Researcher: The target is the Clp protease adapter protein ClpS: MHNYTNLAMEKTRTKPAKSELKKPSRFQVLLLNDDYTTMEFVIQVLQQFFDKTEESAYAIMLKVHIDGEGVCGIYSFDVAQTKISQVINFSRQNEQPLMCVIRELDLT

The starting nanobody is: QLQLVESGGGLVQAGGSLRLSCTASGSFPLMGWFRQGPGKEREFVAYIFLKVDVKYYADSVKGRFTISRDNAKNTLYLQMNSLKSEDTAVYYCAASRGNSLSRKVWGKGTRVTVSS

Predicted structure:
């Protein structure tokens, strides 16, 4: 297993929030491509941890295969970090180098 | 021996149609098409998951191109309609290398030229 990093290096928080309307901070959870993780493992991860249907899981896995990354869902920061931890732990238990990272959506 | 052999390329006028074929010597769970235009990097065109018949297209070809498979002939097709000069490229058949998330097997390519 190589030096893969879980990229959650910077938290962006909007606190305290006023009663004014503002755009909520949202975080994408992404799976990253690599040469060793199997396509079937990615499908399993998407179904088990992201509640994807079989069809949706194949579509996202295809984006990972083609584009190098695929968005698995959009969550609050706390939920996104939980998802990352679950996926990375599961991947290592199954000897898969699959990386799962977070990306903040544009606030403007 | 695993091989992908494309055919069907040629010269066609803008607005025309062309059908590419790719014959595989083996079985692949994921097959598709990439293309490389003059002076450009290779780019994704379309993929199909054979087990679940799920298709995915690049935005630039949606509504104009259709990917399909004849399982009996182990042949992948790309029907290209409403062709534009921007579609001029060498088209490559590609398949997933086994179950690998990232690795691909490539054909030799077939040239498509769209004239104005």
């Amino acid at each position: 297993m190589h030096n893969y990093t879980n990229l959650a290096m910077e938290k962006t928080r909007t606190k305290p929030a006023k009663s004014e309307l503002k755009k909520p901070s949202r975080f994408q959870v992404l799976l990253l491509n690599d040469d060793y993780t199997t396509m079937e493992f990615v499908i399993q991860v998407l179904q088990q941890f992201f509640d994807k249907t079989e069809e949706s899981a194949y579509a996202i896995m295809l984006k990972v295969h083609i584009d190098g990354e695929g968005v698995c869902g959009i969550y609050s920061f706390d939920v996104a970090q939980t998802k990352i931890s679950q996926v990375i732990n599961f991947s290592r238990q199954n000897e898969q180098p699959l990386m799962c990272v977070i990306r903040e959506l544009d606030l403007t | 021996q695993l091989q992908l052999v494309e055919s069907g390329g040629g010269l066609v006028q803008a607005g025309g149609s062309l059908r590419l074929s790719c014959t595989a010597s083996g079985s692949f769970p994921l097959m598709g098409w990439f293309r490389q235009g003059p002076g450009k990097e290779r780019e994704f065109v379309a993929y199909i998951f054979l087990k679940v018949d799920v298709k995915y297209y690049a935005d630039s070809v949606k509504g104009r191109f259709t990917i399909s498979r004849d399982n009996a002939k182990n042949t992948l097709y790309l029907q290209m309609n409403s062709l534009k000069s921007e579609d001029t490229a060498v088209y490559y058949c590609a398949a997933s290398r086994g179950n690998s998330l990232s690795r691909k097997v490539w054909g030799k390519g077939t040239r498509v030229t769209v004239s104005s």

Where do they meet?

Modeller: Numbering each chain sequentially, binder residues 99 to 103 run along the target's N33 to T38 loop, with binder L101 reaching in among target V42, M61 and V64. Binder L30, Y47 and F49 cover a helical surface that includes target M39, Y58, L62 and H65. These structures and all binding outcomes are computed, with nothing measured. Each round makes replacements in the baseline, the best binder so far.

Researcher: Does Y56→W with S102→Y bind better or worse than the start?

Modeller: Worse, by prediction. Binder Y56 rests against target L62 and K63, while S102 hydrogen-bonds to target D34 and D35. The variant cannot be placed reliably, so crowding by either larger ring is only a guess.

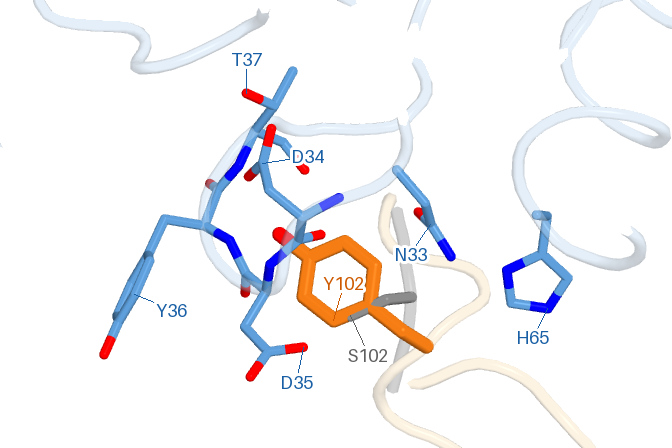
S102→Y is overlaid on the earlier pose near target D34 and D35, with the old side chain gray, the new one orange and target residues blue. The close-ups each come from a single predicted structure, whose polar contacts are dashed; only those that persist from model to model count as bonds in the text.

Researcher: Does L101→V with S102→G do anything to binding?

Modeller: Yes, it strengthens predicted binding, and both are kept. Valine preserves the backbone hydrogen bonds to target T37 and H65, trading contact with target N33 for M39. Glycine gives up serine's side-chain bonds, but its backbone bonds to target N33 as well as D34. The smaller pair may seat the loop better.

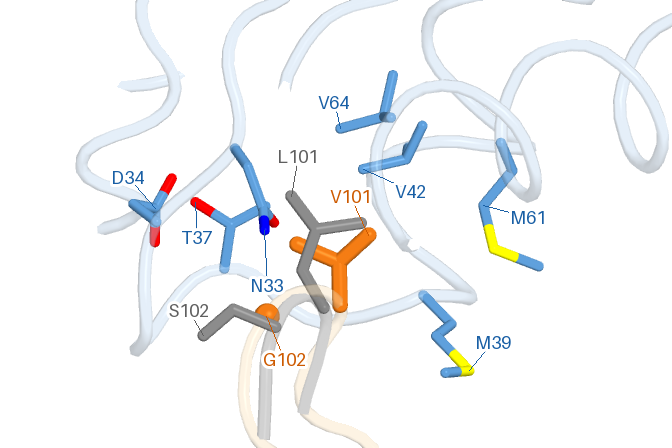
L101→V and S102→G are shown among target N33, D34, T37, M39 and V42.

Researcher: Where does V101→L with G102→K stand against the baseline?

Modeller: Far behind in the predictions. No dependable pose emerges to compare with the old packing and backbone bonds. Leucine fits in the starting design, so I suspect the long lysine, despite the target's acidic residues nearby.

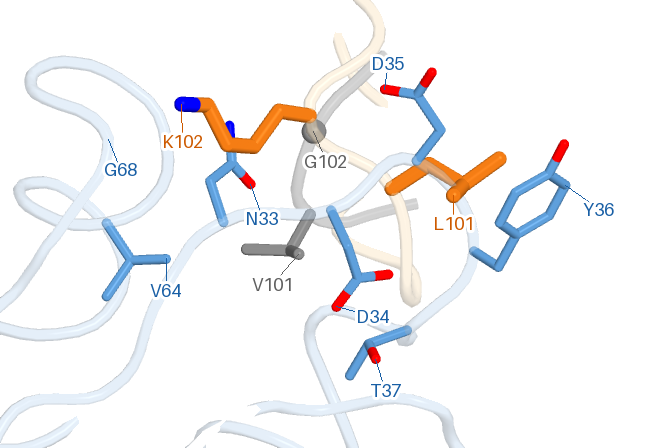
V101→L and G102→K are overlaid on the earlier pose near target N33, D34, D35 and V64.

Researcher: Is S96→A with R97→E an upgrade?

Modeller: Yes, a predicted upgrade, and both carry forward. Alanine touches target M39 as serine does, and its methyl group may suit that nonpolar neighbour better. Position 97 reverses charge without a stable target contact either way, so the credit is unresolved.

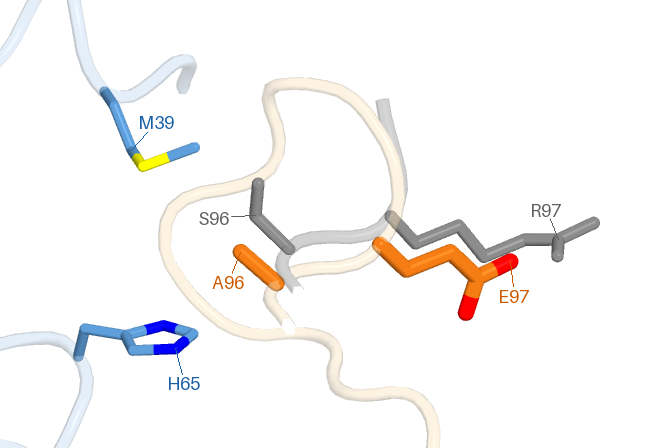
S96→A and R97→E appear with target M39 and H65.

Researcher: I'm considering ordering V54→L. Is it better or worse?

Modeller: Better; modelled binding improves, and it joins the baseline. Valine has no lasting target contact at this stage, whereas leucine reaches target Y58. The extra carbon probably helps it lie against that aromatic ring.

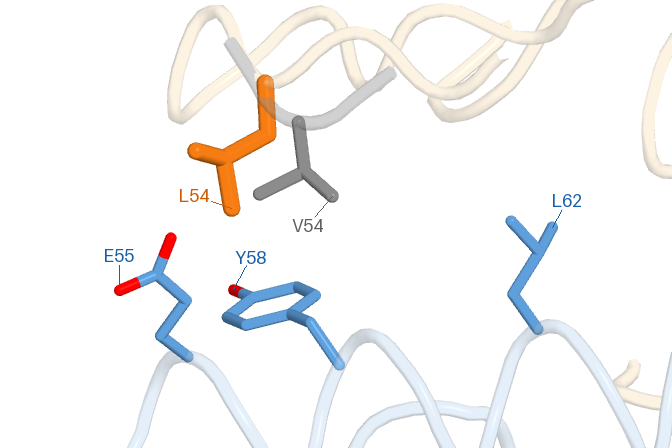
V54→L is shown beside target E55, Y58 and L62.

Researcher: Does Y47→F with N99→R affect binding?

Modeller: Yes, it is predicted to weaken it. Phenylalanine still touches target L62 and I66 but, lacking the hydroxyl, loses the hydrogen bond to target H65, along with the packing there. Arginine keeps the backbone bond to target M39 and exchanges contact with T38 for a salt bridge to E40. That charge pair apparently cannot offset the losses.

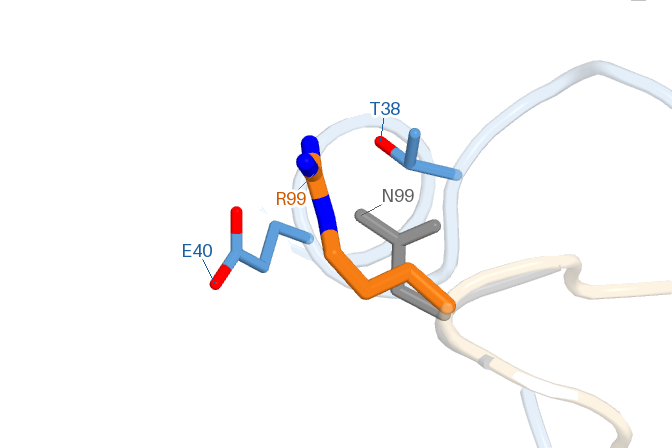
N99→R appears beside target T38 and E40.

Researcher: Where does V101→H with G102→N place?

Modeller: Far behind the baseline, as modelled, and without a trustworthy pose. Histidine would bring a polar ring into valine's hydrophobic pocket, and asparagine adds bulk where glycine hugs the target loop. Either could be responsible.

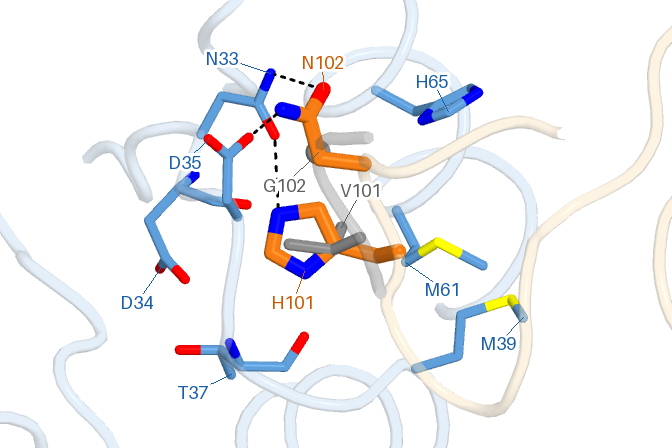
V101→H and G102→N are shown with target N33, D34, T37 and M61.

Researcher: Is F49→L with S100→D an improvement?

Modeller: No, it is a large predicted downgrade. Phenylalanine spans target Y58, M61 and L62, while leucine reaches only Y58. Aspartate touches target D35 and Y36, but loses serine's bond to the D35 backbone and puts two negative charges together. Both lost packing and repulsion plausibly contribute.

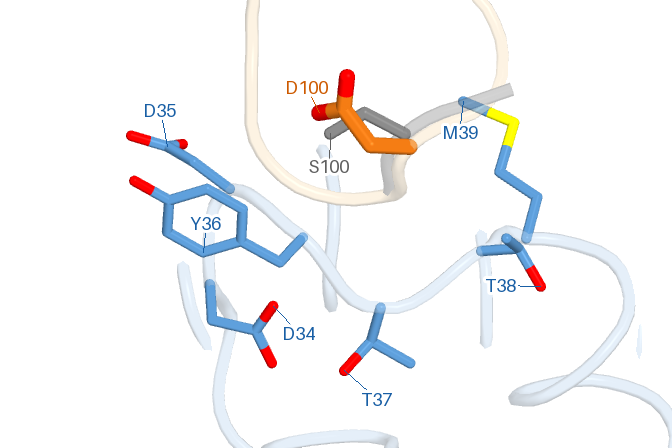
S100→D appears near target D34, D35 and Y36.

Researcher: Would V52→T with S100→A bind better or worse?

Modeller: Neither; predicted binding is about the same, so the baseline stays. Threonine loses valine's contact with target Y58. Alanine trades the bond to target D35 for contact with Y36, and binder V101 gains packing against target H65. These changes may cancel.

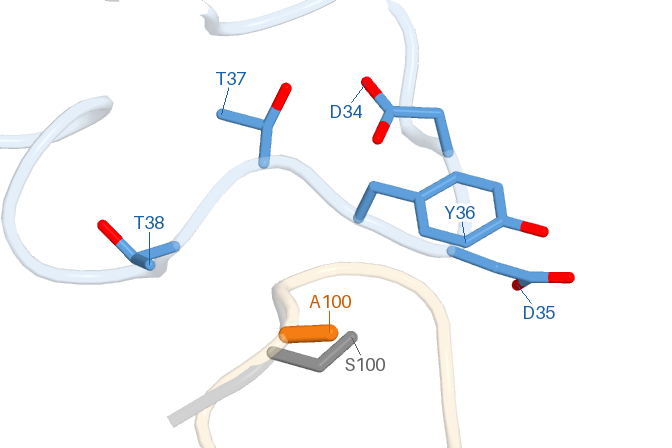
S100→A is shown by target D35, Y36 and T37.

Researcher: Does A96→F with V101→N make any difference?

Modeller: Yes, it greatly weakens computed binding, and the pose is uncertain. Phenylalanine may be too large for alanine's place against target M39, while asparagine would put a polar amide among valine's nonpolar partners.

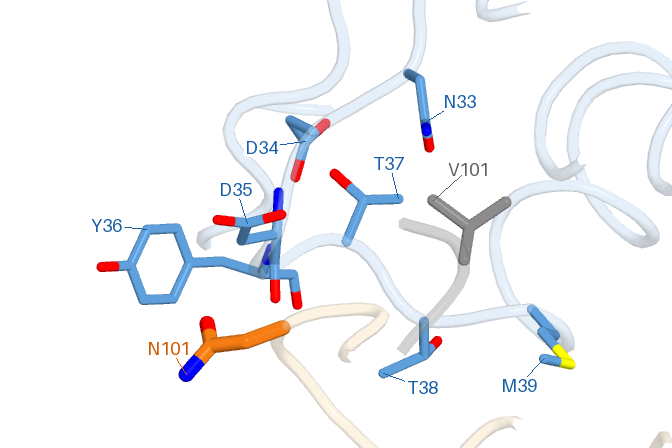
V101→N is overlaid on the earlier pose near target N33, T37 and M39.

Researcher: How does Y56→N with V101→F compare with the baseline?

Modeller: It is predicted to fall far behind. Asparagine keeps tyrosine's contact with target L62 but loses A59. Phenylalanine adds contacts with target N33 and D34, yet binder G102 loses its bond to N33, and binder A96 leaves target M39. The ring may gain its contacts by displacing its neighbours.

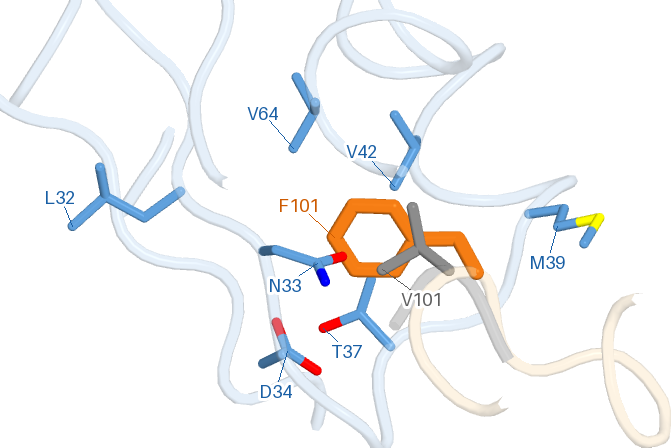
V101→F appears among target N33, D34, M39, V42 and V64.

Researcher: Is Y47→V with N99→T an upgrade?

Modeller: No, a large downgrade in the model. Threonine preserves asparagine's contacts with target T38 and M39. Valine retains target L62 and I66 but loses tyrosine's whole hold on H65, and binder G102 loses its bond to target N33. Position 47 looks the likelier cause, though it is not isolated.

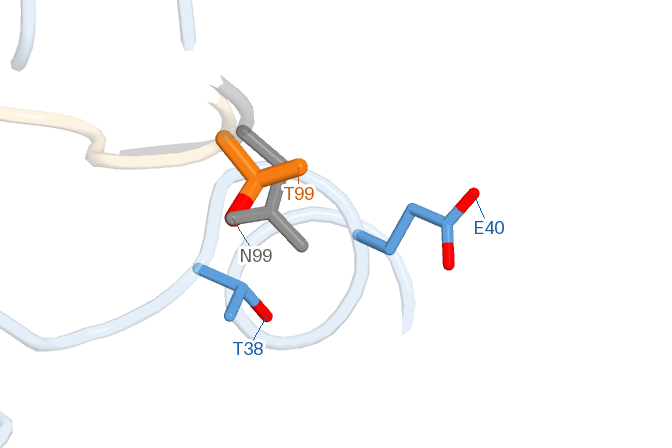
N99→T is shown with target T38 and E40.

Researcher: If I order F28→A with G102→S, should I expect better or worse?

Modeller: Worse; expected binding drops. Neither residue at 28 holds a target contact. Serine bonds to target D34 and D35 through its side chain, but glycine's backbone bonds to target N33 and D34 disappear. That suggests close backbone pairing is worth more here.

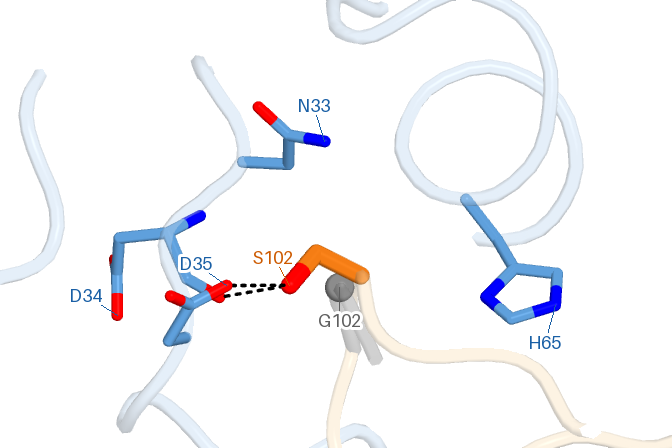
G102→S appears beside target N33, D34, D35 and H65.

Researcher: Does V52→T with D53→G change binding at all?

Modeller: Yes, it strengthens modelled binding, and both enter the baseline. The contacts do not explain why: threonine only grazes target Y58, which valine rests against, and position 53 has no consistent partner before or after. V52→T also occurs in the neutral round, hinting at the glycine without isolating it.

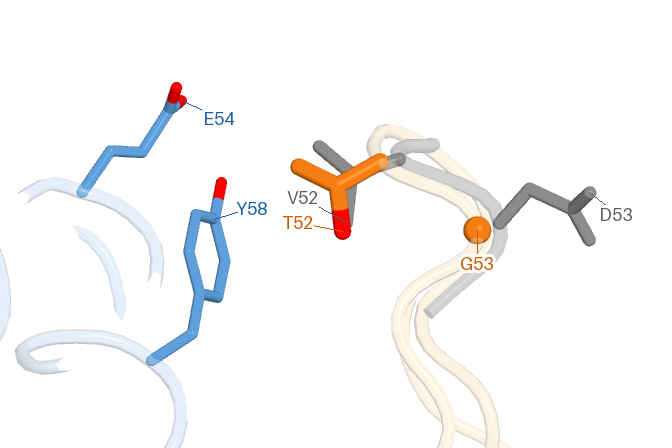
V52→T and D53→G are shown near target E54 and Y58.

Researcher: Where does V101→Q stand?

Modeller: Far behind the baseline in predicted binding. Glutamine keeps valine's backbone bonds and adds a hydrogen bond to the backbone of target M61. However, packing against target M39 and H65 goes, as does binder G102's bond to target N33. This single replacement suggests that a longer, polar side chain fits the pocket poorly even when it finds a bonding partner.

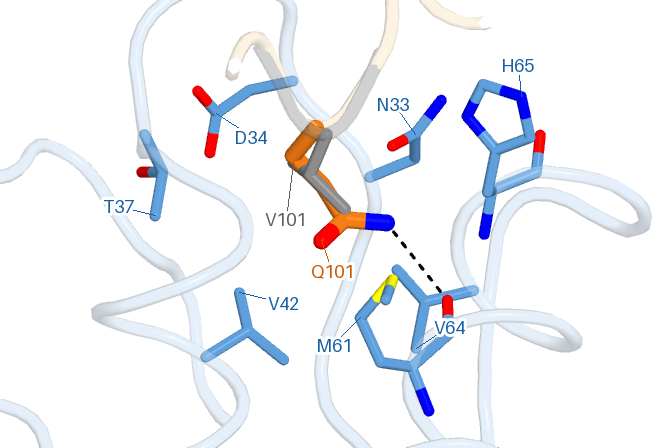
V101→Q appears among target T37, V42, M61, V64 and H65.

Researcher: Is Y47→F with K104→S a step up?

Modeller: No, a large predicted step down. Phenylalanine again lets go of target H65. Lysine lies against that histidine and bonds to its backbone, whereas serine offers only a hydrogen bond to it. Binder Y56 gains contacts, but binder N99, V101 and G102 lose some, so loosening the hold on H65 may unsettle the binding loop.

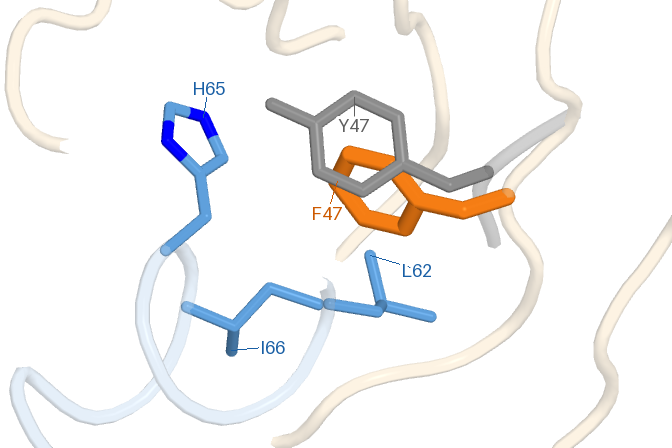
Y47→F is shown with target L62, H65 and I66.

Researcher: Does F28→S with L50→I bind better or worse?

Modeller: Better; computed binding improves, and both are kept. Neither position has a persistent target contact before or after, so the interface offers no direct explanation.

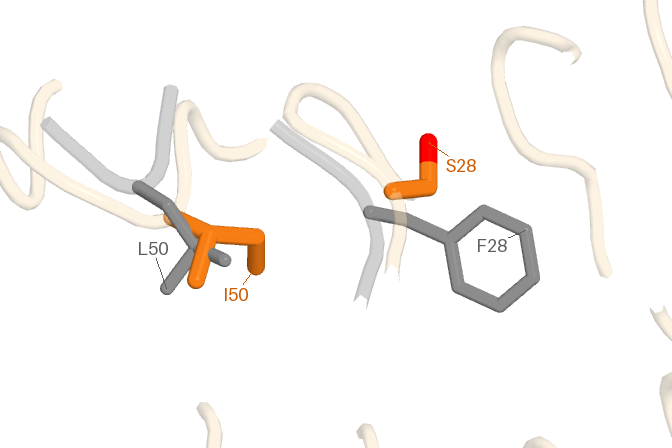
F28→S and L50→I are shown, with no target residue close enough to draw.

Researcher: Does L30→K with A96→G have any effect?

Modeller: Yes, it sharply weakens predicted binding. Lysine keeps leucine's contacts with target M39 and H65 but loses L62. Glycine gives up alanine's contact with target M39 and merely brushes H65. Placing a charge on this nonpolar patch and removing a methyl group could both hurt, despite some new contacts elsewhere.

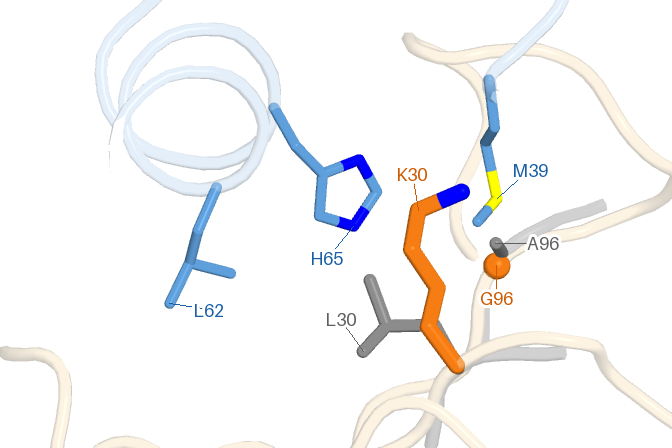
L30→K and A96→G appear with target M39, L62 and H65.

Researcher: Which design comes out best overall?

Modeller: The one carrying F28→S, L50→I, V52→T, D53→G, V54→L, S96→A, R97→E, L101→V and S102→G. It is predicted to bind far better than the start, with a confidently modelled interface. Its sequence is: QLQLVESGGGLVQAGGSLRLSCTASGSSPLMGWFRQGPGKEREFVAYIFIKTGLKYYADSVKGRFTISRDNAKNTLYLQMNSLKSEDTAVYYCAAAEGNSVGRKVWGKGTRVTVSS

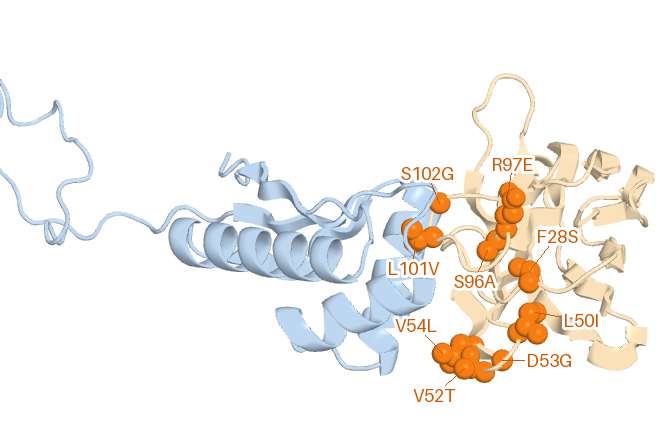
The final complex shows the target in pale blue and the binder in pale orange, with side chains that differ from the start as orange spheres.

Researcher: What does this target want from a binder?

Modeller: The predictions favor a loop that pairs backbone to backbone, joining binder N99, V101 and G102 to target M39, T37 and D34. They prefer compact, nonpolar valine at 101, among target M39, V42, M61 and V64, with glycine beside it at 102.

Around that loop, they favor binder Y47 and K104 holding target H65 through packing and hydrogen bonds, aromatic F49 and Y56 along the target helix bearing L62, and nonpolar L30 and small A96 against target M39. Leucine is preferred to valine at binder position 54, although its contact with target Y58 does not persist in the final model.

They disfavor designs with polar or aromatic residues at 101, bulk at 102, no tyrosine at 47, a negative charge at 100 beside target D35, or lysine at 30. Most of these warnings come from paired replacements, so the firmest is against glutamine at 101. An added salt bridge or hydrogen bond does not appear to repay the loss of established packing and backbone bonds.